# Antibody Fv swaps against thiamine biosynthesis protein ThiS

Target, ThiS: MKLKLNGNDIDVKAKTIEELLKELDINPQRVVVEVNLEIIKRDRFADYKIKEGDSIEIVNFVGGG

Starting Fv: VH: QVQLVQSGAEVKKPGASVKVSCKASGYTFDRYLMNWMRQAPGQGLEWMGWITTSDGPTKYADKFQGRVTFTLDTSISTAYMELSRLRSDDTAVYYCARARSLRMPFDYWGQGTLVTVSS VL: DVVMTQSPLSLPVTLGQPASISCRSSQSLVNKNGDTRLHWYLQKPGQSPQLLIYKVSNRFSGVPDRFSGSGSGTDFTLKISRVEAEDVGVYYCMQALEYPYTFGQGTKLEIK

Co-folded model of the target and the binder:
């Protein structure tokens, strides 16, 4: 599916946020994820279904920054 | 109506810590970010960082990393900013301000809390 | 850090006249999808800042239509078509694309 990630177009096979983070090799314990202006709690990453055209922002908050 | 009410003015000595509270009302607290800014007397605004009010991840400006801590008490819709090892150039008005999302501006601000650090 | 440079720093204006405030960033604020996180705030005397304009040109709720924003890339402008007494204060631009978020130095608008 095609998504907007941090303002860039990407094509992914993931169907959930957890799968997306795995596909991108991102540690889910180190990030905040926002889908379409909604901040998604980390305990929802496994169950949150992403869809074609979603606008996603991922911000690393661990390690000072 | 959205309102952010901060704790009262503080006077501190160098080396101490200060903890400022920001109590929110009029909206669903755990669906936003709380940002913290400061403004030294007669100076401009400086961003200190944010906390996600849903489950507490924080982002600090590098300048404050290691001295600032943001925390929450979601049961009373309150955010806290603690600044440690105070020095005289930490004298400022400290503001909380909410943002709807990582991509949105600070739409409502607290009234500000003056922290004076004097030797 | 992204440096935000405002001009002028002091802006005396005759009541009822237009005003224009410039904000320039040290690097482009536009991502590939056109999301430009450049915002304007007004701090009236003795008050906390208030949001005026977000994402370059969008007026926040309750902001009079005499306020408008424009610009792209590194150069941005806030305009007031007819200055009123309530417009007195310090205007700040802010970028929220790169961490840390940074403000301009402020532009003090005064009635002359």
């Amino acid at each position: 599916m095609k998504l907007k990630l941090n303002g860039n177009d990407i094509d992914v096979k993931a169907k959930t946020i957890e799968e997306l983070l795995k596909e991108l090799d991102i540690n889910p314990q180190r990030v905040v994820v926002e889908v379409n202006l909604e901040i998604i709690k980390r305990d929802r990453f496994a169950d949150y279904k992403i869809k074609e055209g979603d606008s996603i922002e991922i911000v690393n908050f661990v390690g000072g920054g | 109506q959205v309102q952010l009410v901060q704790s009262g003015a503080e006077v501190k000595k160098p080396g101490a810590s200060v903890k400022v509270s920001c109590k929110a009302s009029g909206y669903t607290f755990d669906r936003y970010l709380m940002n913290w800014m400061r403004q030294a007397p007669g100076q401009g605004l400086e961003w200190m960082g944010w906390i996600t009010t849903s489950d507490g991840p924080t982002k600090y400006a590098d300048k404050f990393q290691g001295r600032v801590t943001f925390t929450l008490d979601t049961s009373i819709s309150t955010a806290y900013m603690e600044l440690s090892r105070l020095r005289s150039d930490d004298t400022a008005v400290y503001y909380c301000a909410r943002a709807r999302s990582l991509r949105m501006p600070f739409d409502y601000w607290g009234q500000g809390t003056l922290v004076t650090v004097s030797s | 850090d992204v440096v935000m440079t405002q001009s002028p720093l002091s802006l005396p204006v005759t009541l009822g006249q237009p005003a224009s405030i410039s904000c320039r960033s040290s690097q482009s604020l536009v991502n590939k999808n056109g999301d430009t996180r450049l915002h304007w705030y007004l701090q009236k005397p003795g008050q906390s800042p208030q949001l005026l304009i977000y994402k370059v040109s969008n007026r926040f709720s309750g902001v009079p239509d005499r306020f408008s924003g424009s610009g792209s890339g590194t150069d941005f402008t806030l305009k007031i078509s007819r200055v009123e007494a309530e417009d007195v204060g310090v205007y700040y631009c802010m970028q929220a694309l790169e961490y840390p978020y940074t403000f301009g130095q402020g532009t003090k608008l005064e009635i002359k």

The site on ThiS centres on hydrophobic Val32, Leu37, Ile39, Val59 and Phe61, bordered by acidic Glu34 and Glu57 and basic Lys41 and Arg42. Binder residues are always marked heavy or light, and unmarked residues are the target's. Numbering is sequential along each chain.

All structures and binding changes come from computational prediction, not measurement. Each round builds on the best design so far, the parent.

## Round 1: heavy R31H/T52M/K59Y, light N33Q

Heavy Arg31 grazes Glu38, heavy Thr52 contacts Val32, heavy Lys59 hydrogen-bonds to the Asn60 backbone, and light Asn33 rests on Lys4. Our model suggests that these swaps severely hinder recognition, so the parent stays. No reliable pose emerges to show why.

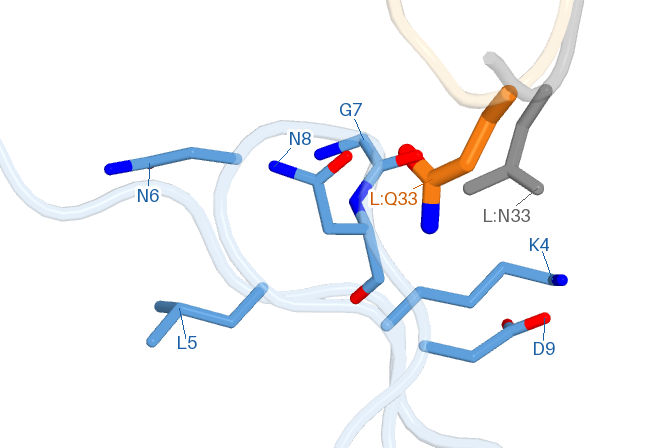
Light N33Q on the parent's pose near target Lys4 to Asp9, with the old side chain gray, the new orange and the target blue. The close-ups each come from a single predicted structure, whose polar contacts are dashed; a bond that most other predictions lack is treated as absent in the text.

## Round 2: heavy R31K/D55E/P57I

Heavy Arg31 grazes Glu38. In CDR-H2, heavy Asp55 bonds to Arg42's side chain and backbone, while heavy Pro57 covers Val32 and Phe61. The predicted outcome is improved engagement, and this becomes the parent.

Heavy Glu55 keeps both bonds and reaches Lys41, heavy Ile57 adds packing against Arg42, and heavy Lys31 makes no lasting contact. The longer CDR-H2 side chains probably fit this basic edge better.

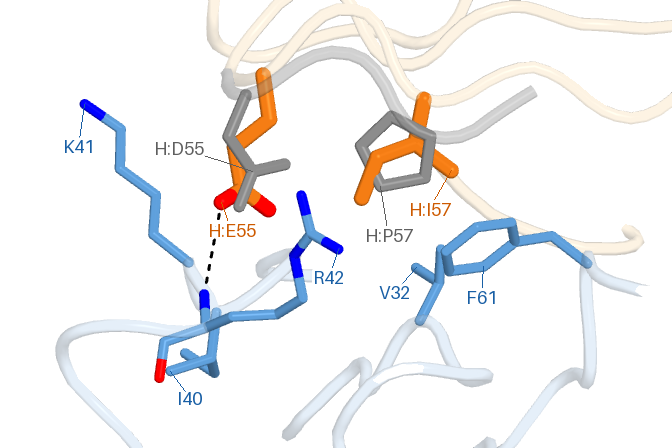
Heavy P57I/D55E beside target Val32, Lys41, Arg42 and Phe61.

## Round 3: heavy S101K/L102Y, light N33Y/Y99M

In CDR-H3, heavy Ser101 and the heavy Leu102 backbone hydrogen-bond to Glu34. Light Asn33 bonds to Gly7 and Asp9, and light Tyr99 meets Val59. With these swaps, predicted affinity falls sharply, and the parent stays. The pose is unresolved, though bulk near Glu34 may crowd the interface.

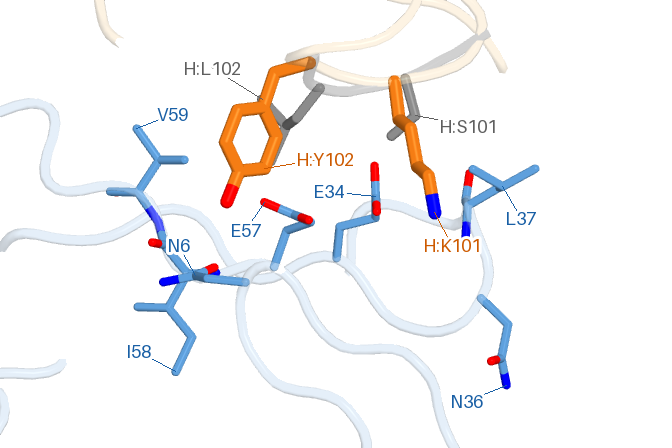
Heavy L102Y/S101K on the parent's pose near target Glu34, Leu37 and Val59.

## Round 4: heavy A99S/S101T, light Y99M

Heavy Ala99 has no stable contact, heavy Ser101 engages Glu34 and Leu37, and light Tyr99 meets Val59. We'd expect this variant to bind more weakly than the parent, which stays.

Light Met99 still meets Val59. Heavy Thr101 keeps the packing but loses the Glu34 hydrogen bond, perhaps because its methyl group turns the hydroxyl away.

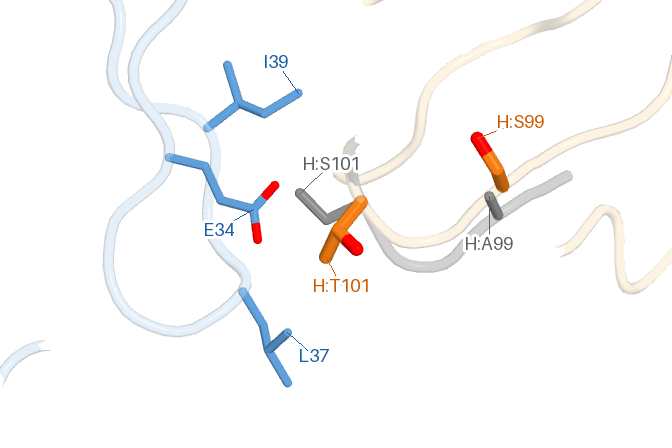
Heavy S101T/A99S with target Glu34, Leu37 and Ile39.

## Round 5: heavy R103F, light N31Y/V56A/Y101F

Heavy Arg103 forms a salt bridge with Glu57, while the three light residues lack steady contacts. These swaps likely favor complex formation, and all carry forward.

Heavy Phe103 lies against Val59. In CDR-L1, light Tyr31 covers Asn6, Gly7 and Glu57, hydrogen-bonding to Glu57 and the Asn6 backbone. The other two stay out of contact. The two contacting rings plausibly repay the lost salt bridge by burying surface while giving Glu57 a new polar partner.

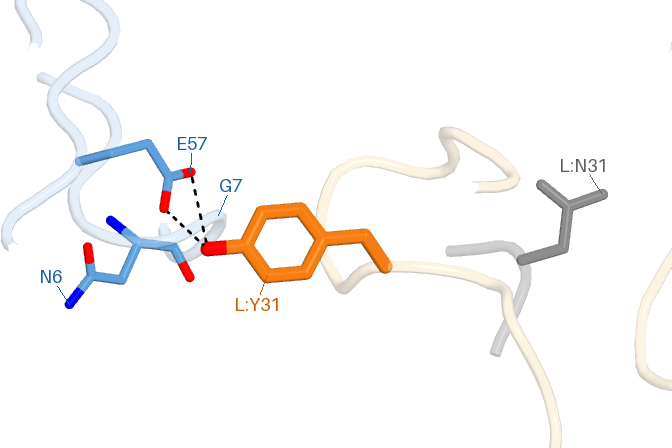
Light N31Y near target Asn6, Gly7 and Glu57, with the old binder laid onto the new pose.

## Round 6: heavy I57L/L102I, light Y31A

Heavy Ile57 touches Val32, Arg42 and Phe61, heavy Leu102 touches Glu34, Ile39 and Val59, and light Tyr31 bridges Asn6 and Glu57. Our model suggests that recognition suffers greatly, so the parent stays.

Heavy Leu57 loses Val32, heavy Ile102 trades Ile39 for Val32, and light Ala31 holds nothing. Removing the tyrosine may cost most.

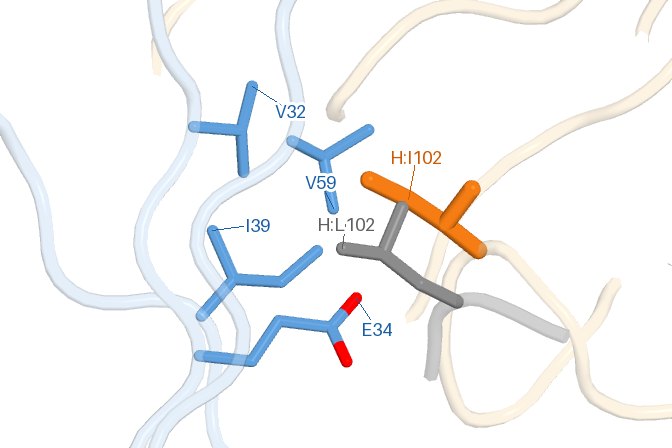
Heavy L102I among target Val32, Glu34, Ile39 and Val59.

## Round 7: heavy T52S/I57L/L102V, light N33L

The three heavy residues together cover Val32, Ile39, Val59 and Phe61, while light Asn33 brushes Gly7. The predicted outcome is a large loss, and the swaps are dropped. No dependable pose forms, but shortening two side chains could underfill the hydrophobic centre.

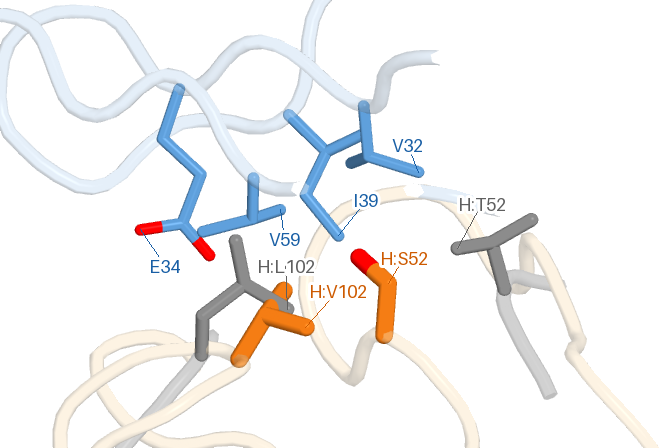
Heavy L102V/T52S with target Val32, Glu34, Ile39 and Val59.

## Round 8: heavy D30E/S101A, light K32G/Y99F

Heavy Asp30 lacks a steady partner, heavy Ser101 hydrogen-bonds to Glu34 and the Leu37 backbone, light Lys32 contacts Gly7, and light Tyr99 skims Val59. With these swaps, computed affinity holds about steady, and the parent stays.

Heavy Ala101 keeps only the Leu37 packing, while light Tyr31 gains a bond to the Gly7 backbone. The serine hydroxyl may be dispensable, or its loss may be offset.

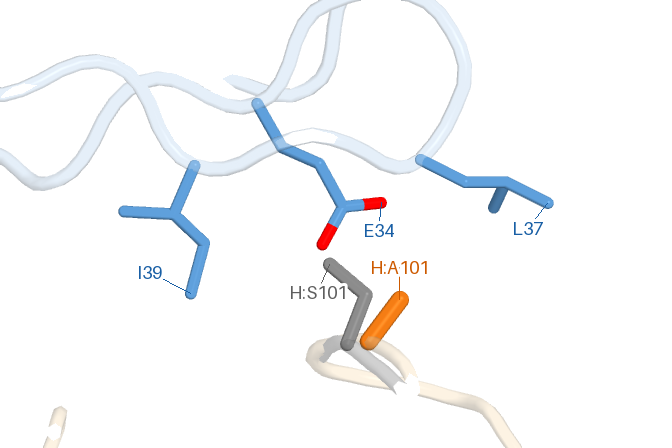
Heavy S101A beside target Glu34, Leu37 and Ile39.

## Round 9: heavy T52G, light Y31L/Y99R

Heavy Thr52 sits on Val32 and Ile39, light Tyr31 bonds to Asn6 and Glu57, and light Tyr99 skims Val59. We'd expect far weaker binding, so the parent stays. The pose is uncertain, but glycine offers no side chain and leucine no hydroxyl, so lost packing and hydrogen bonds are plausible causes.

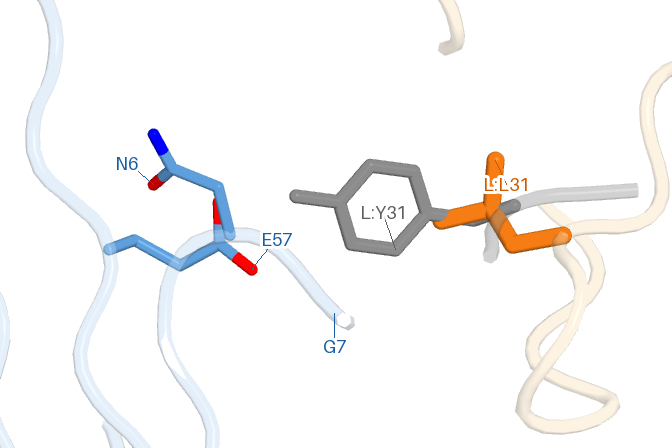
Light Y31L on the parent's pose near target Asn6, Gly7 and Glu57.

## Round 10: heavy E55D/M104V, light K32S

Heavy Glu55 pairs with Arg42, heavy Met104 grazes Leu37, and light Lys32 contacts Gly7. These swaps likely disfavor complex formation and are dropped.

Light Ser32 adds a bond to the Asn6 backbone, but heavy Val104 loses touch and heavy Asp55 lacks the salt bridge. Aspartate makes that bridge in the starting design, so its shorter reach may matter only in this context.

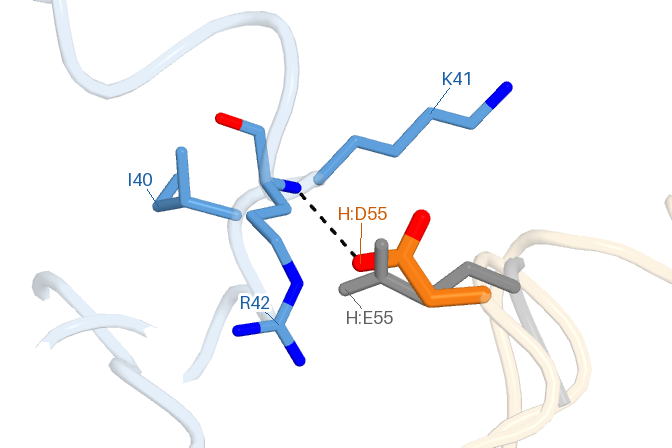
Heavy E55D beside target Ile40, Lys41 and Arg42.

## Round 11: heavy F103K, light Y31Q/R37Y

Heavy Phe103 rests on Val59, while Glu57 takes a hydrogen bond from light Tyr31 and a salt bridge from light Arg37. Our model suggests that the swaps hinder recognition, and the parent stays.

Heavy Lys103 takes over the salt bridge, light Tyr37 only brushes Glu57, and light Gln31 keeps Asn6 and Gly7 but loses Glu57. Relocating the charge apparently cannot replace the aromatic packing.

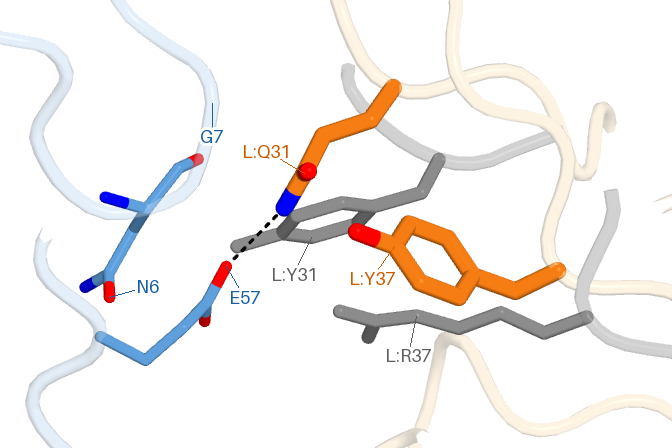
Light Y31Q/R37Y with target Asn6, Gly7 and Glu57.

## Round 12: heavy S101T/F106L, light Y31N/A96G

Heavy Ser101 bonds to Glu34 and Leu37, and light Tyr31 to Asn6 and Glu57. Heavy Phe106 and light Ala96 lack stable contacts. The modelled outcome is a large loss of engagement, leaving the parent in place.

Heavy Thr101 packs without hydrogen bonds, and light Asn31 disengages. Weakening both sites probably contributes.

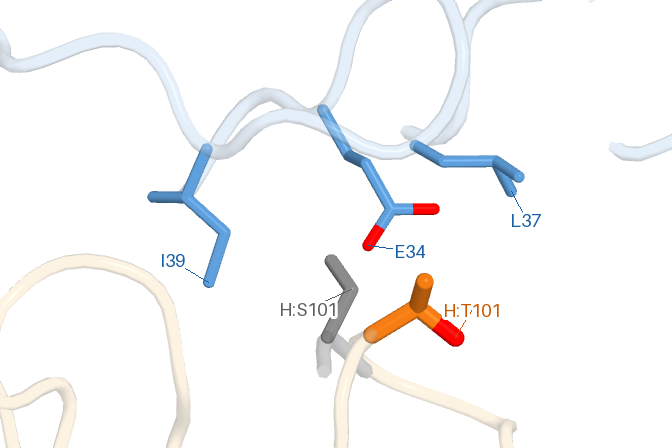
Heavy S101T near target Glu34, Leu37 and Ile39.

## Round 13: heavy S54W/S101I, light R37F/Y99F

Heavy Ser54 touches Lys41, heavy Ser101 bonds to Glu34, light Arg37 pairs with Glu57, and light Tyr99 skims Val59. With these swaps, predicted affinity drops steeply, and the parent stays. There is no trustworthy pose, but nonpolar groups facing both glutamates could be costly.

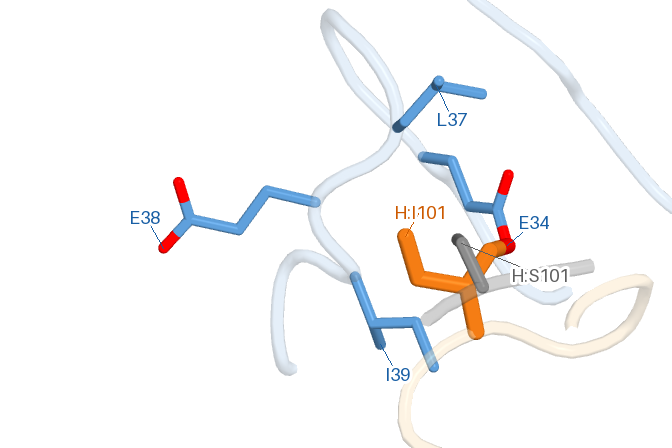
Heavy S101I with target Glu34 and Leu37 to Ile39.

## Round 14: heavy D30E, light V30L/K32G

Heavy Asp30 and light Val30 have no steady contacts, and light Lys32 leans on Gly7. We'd expect stronger binding than the parent's, and the swaps carry forward.

Only light Gly32 touches the target, faintly, at Lys4 and Gly7. Elsewhere, light Tyr31 gains a bond to the Gly7 backbone, heavy Lys59 regains Asn60, and heavy Phe103 reaches Glu57. CDR-L1 may settle more closely. Round 8 shares two swaps without a gain, so either light V30L helps or that round's other swaps mask a benefit.

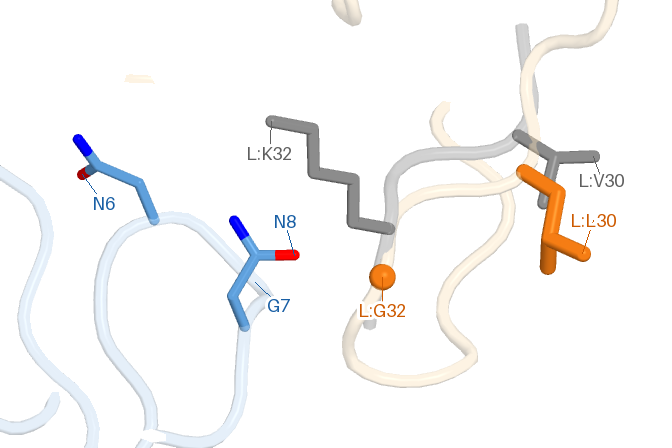
Light K32G/V30L near target Asn6, Gly7 and Asn8.

## Round 15: heavy T58S/F103M, light N33L

Heavy Thr58 grazes Phe61, heavy Phe103 covers Glu57 and Val59, and light Asn33 brushes Lys4 and Gly7. These swaps likely disfavor complex formation, so the parent stays.

Heavy Met103 only skims Glu57, light Leu33 disengages, and heavy Ser101 loses both hydrogen bonds. The rigid ring may help position CDR-H3.

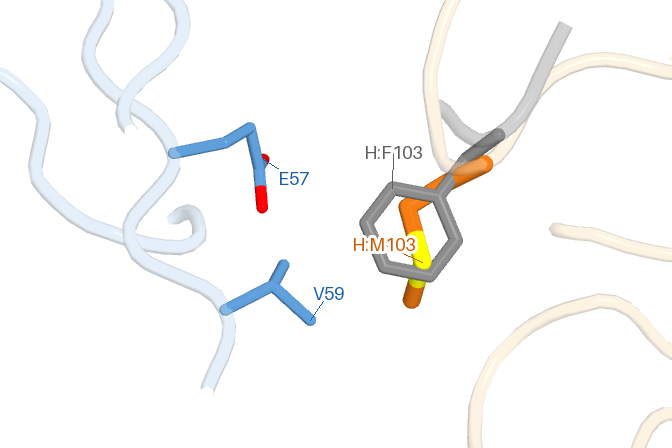
Heavy F103M beside target Glu57 and Val59.

## Round 16: heavy E55S/S101N, light N33Q

Heavy Glu55 engages Lys41 and Arg42, heavy Ser101 bonds to Glu34 and Leu37, and light Asn33 brushes Lys4 and Gly7. Our model suggests much poorer recognition, and the parent stays. With no settled pose, lost charge pairing and crowding near Leu37 are only possible explanations.

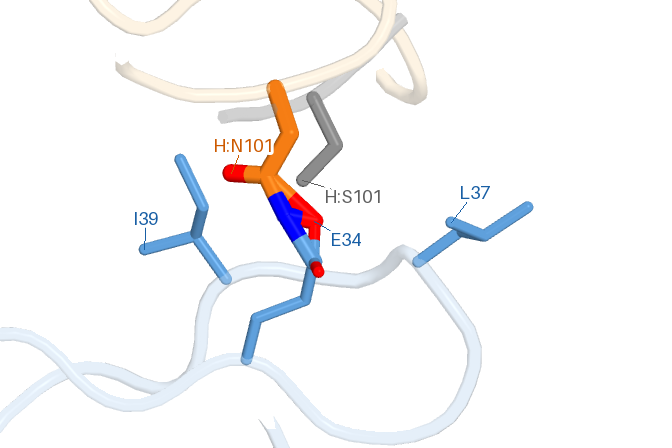
Heavy S101N with target Glu34, Leu37 and Ile39.

## Round 17: heavy S54K, light G32L/R37A

Heavy Ser54 touches Lys41, light Gly32 grazes Lys4 and Gly7, and light Arg37 pairs with Glu57. The predicted outcome is a large loss, and the swaps are dropped. The pose is unreliable, but lysine could repel Lys41, and alanine cannot form the salt bridge.

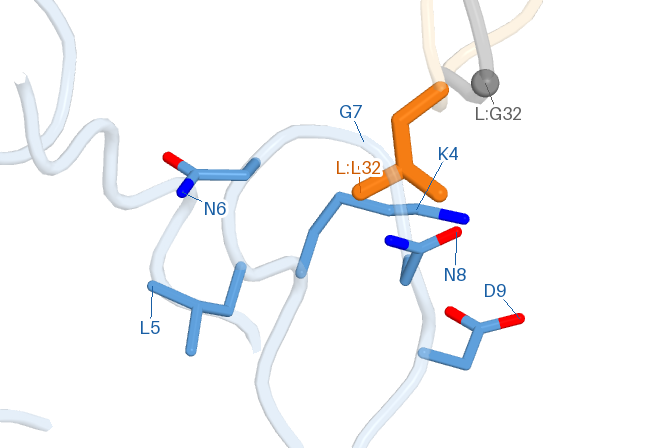
Light G32L on the parent's pose near target Lys4 to Asp9.

## The resulting design

The best design comes from round 14 and is predicted to bind far better than the start. It carries heavy D30E/R31K/D55E/P57I/R103F and light V30L/N31Y/K32G/V56A/Y101F.

Final Fv: VH: QVQLVQSGAEVKKPGASVKVSCKASGYTFEKYLMNWMRQAPGQGLEWMGWITTSEGITKYADKFQGRVTFTLDTSISTAYMELSRLRSDDTAVYYCARARSLFMPFDYWGQGTLVTVSS VL: DVVMTQSPLSLPVTLGQPASISCRSSQSLLYGNGDTRLHWYLQKPGQSPQLLIYKASNRFSGVPDRFSGSGSGTDFTLKISRVEAEDVGVYYCMQALEYPFTFGQGTKLEIK

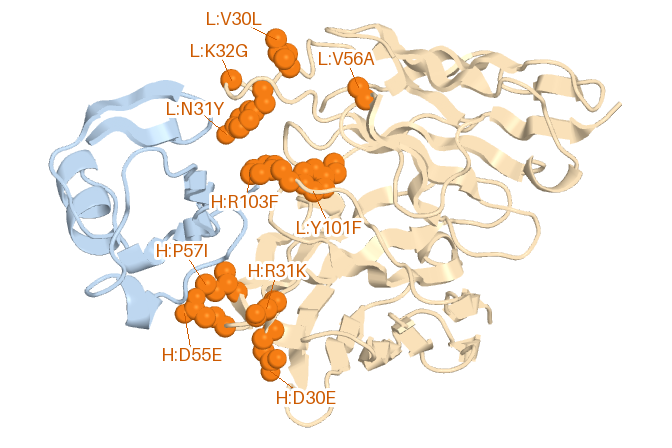
The final complex, with the target pale blue, the binder pale orange and changed side chains as orange spheres.

## What ThiS wants from a binder

No swap is tested alone, so each preference is an inference. The predictions favor close packing over the hydrophobic centre by heavy Trp50, heavy Thr52, heavy Ile57, heavy Leu102 and heavy Phe103. Around it, they favor a long acid at heavy 55 for Arg42, arginine at light 37 for Glu57, and tyrosine at light 31 to span Asn6, Gly7 and Glu57. Heavy 101 appears to need a small side chain, with serine bonding to Glu34 and alanine tolerated in one combination.

The predictions argue against enlarging heavy Ser101, reshaping heavy Thr52 or heavy Leu102, removing the rings at light 31 and heavy 103, or giving up either salt bridge.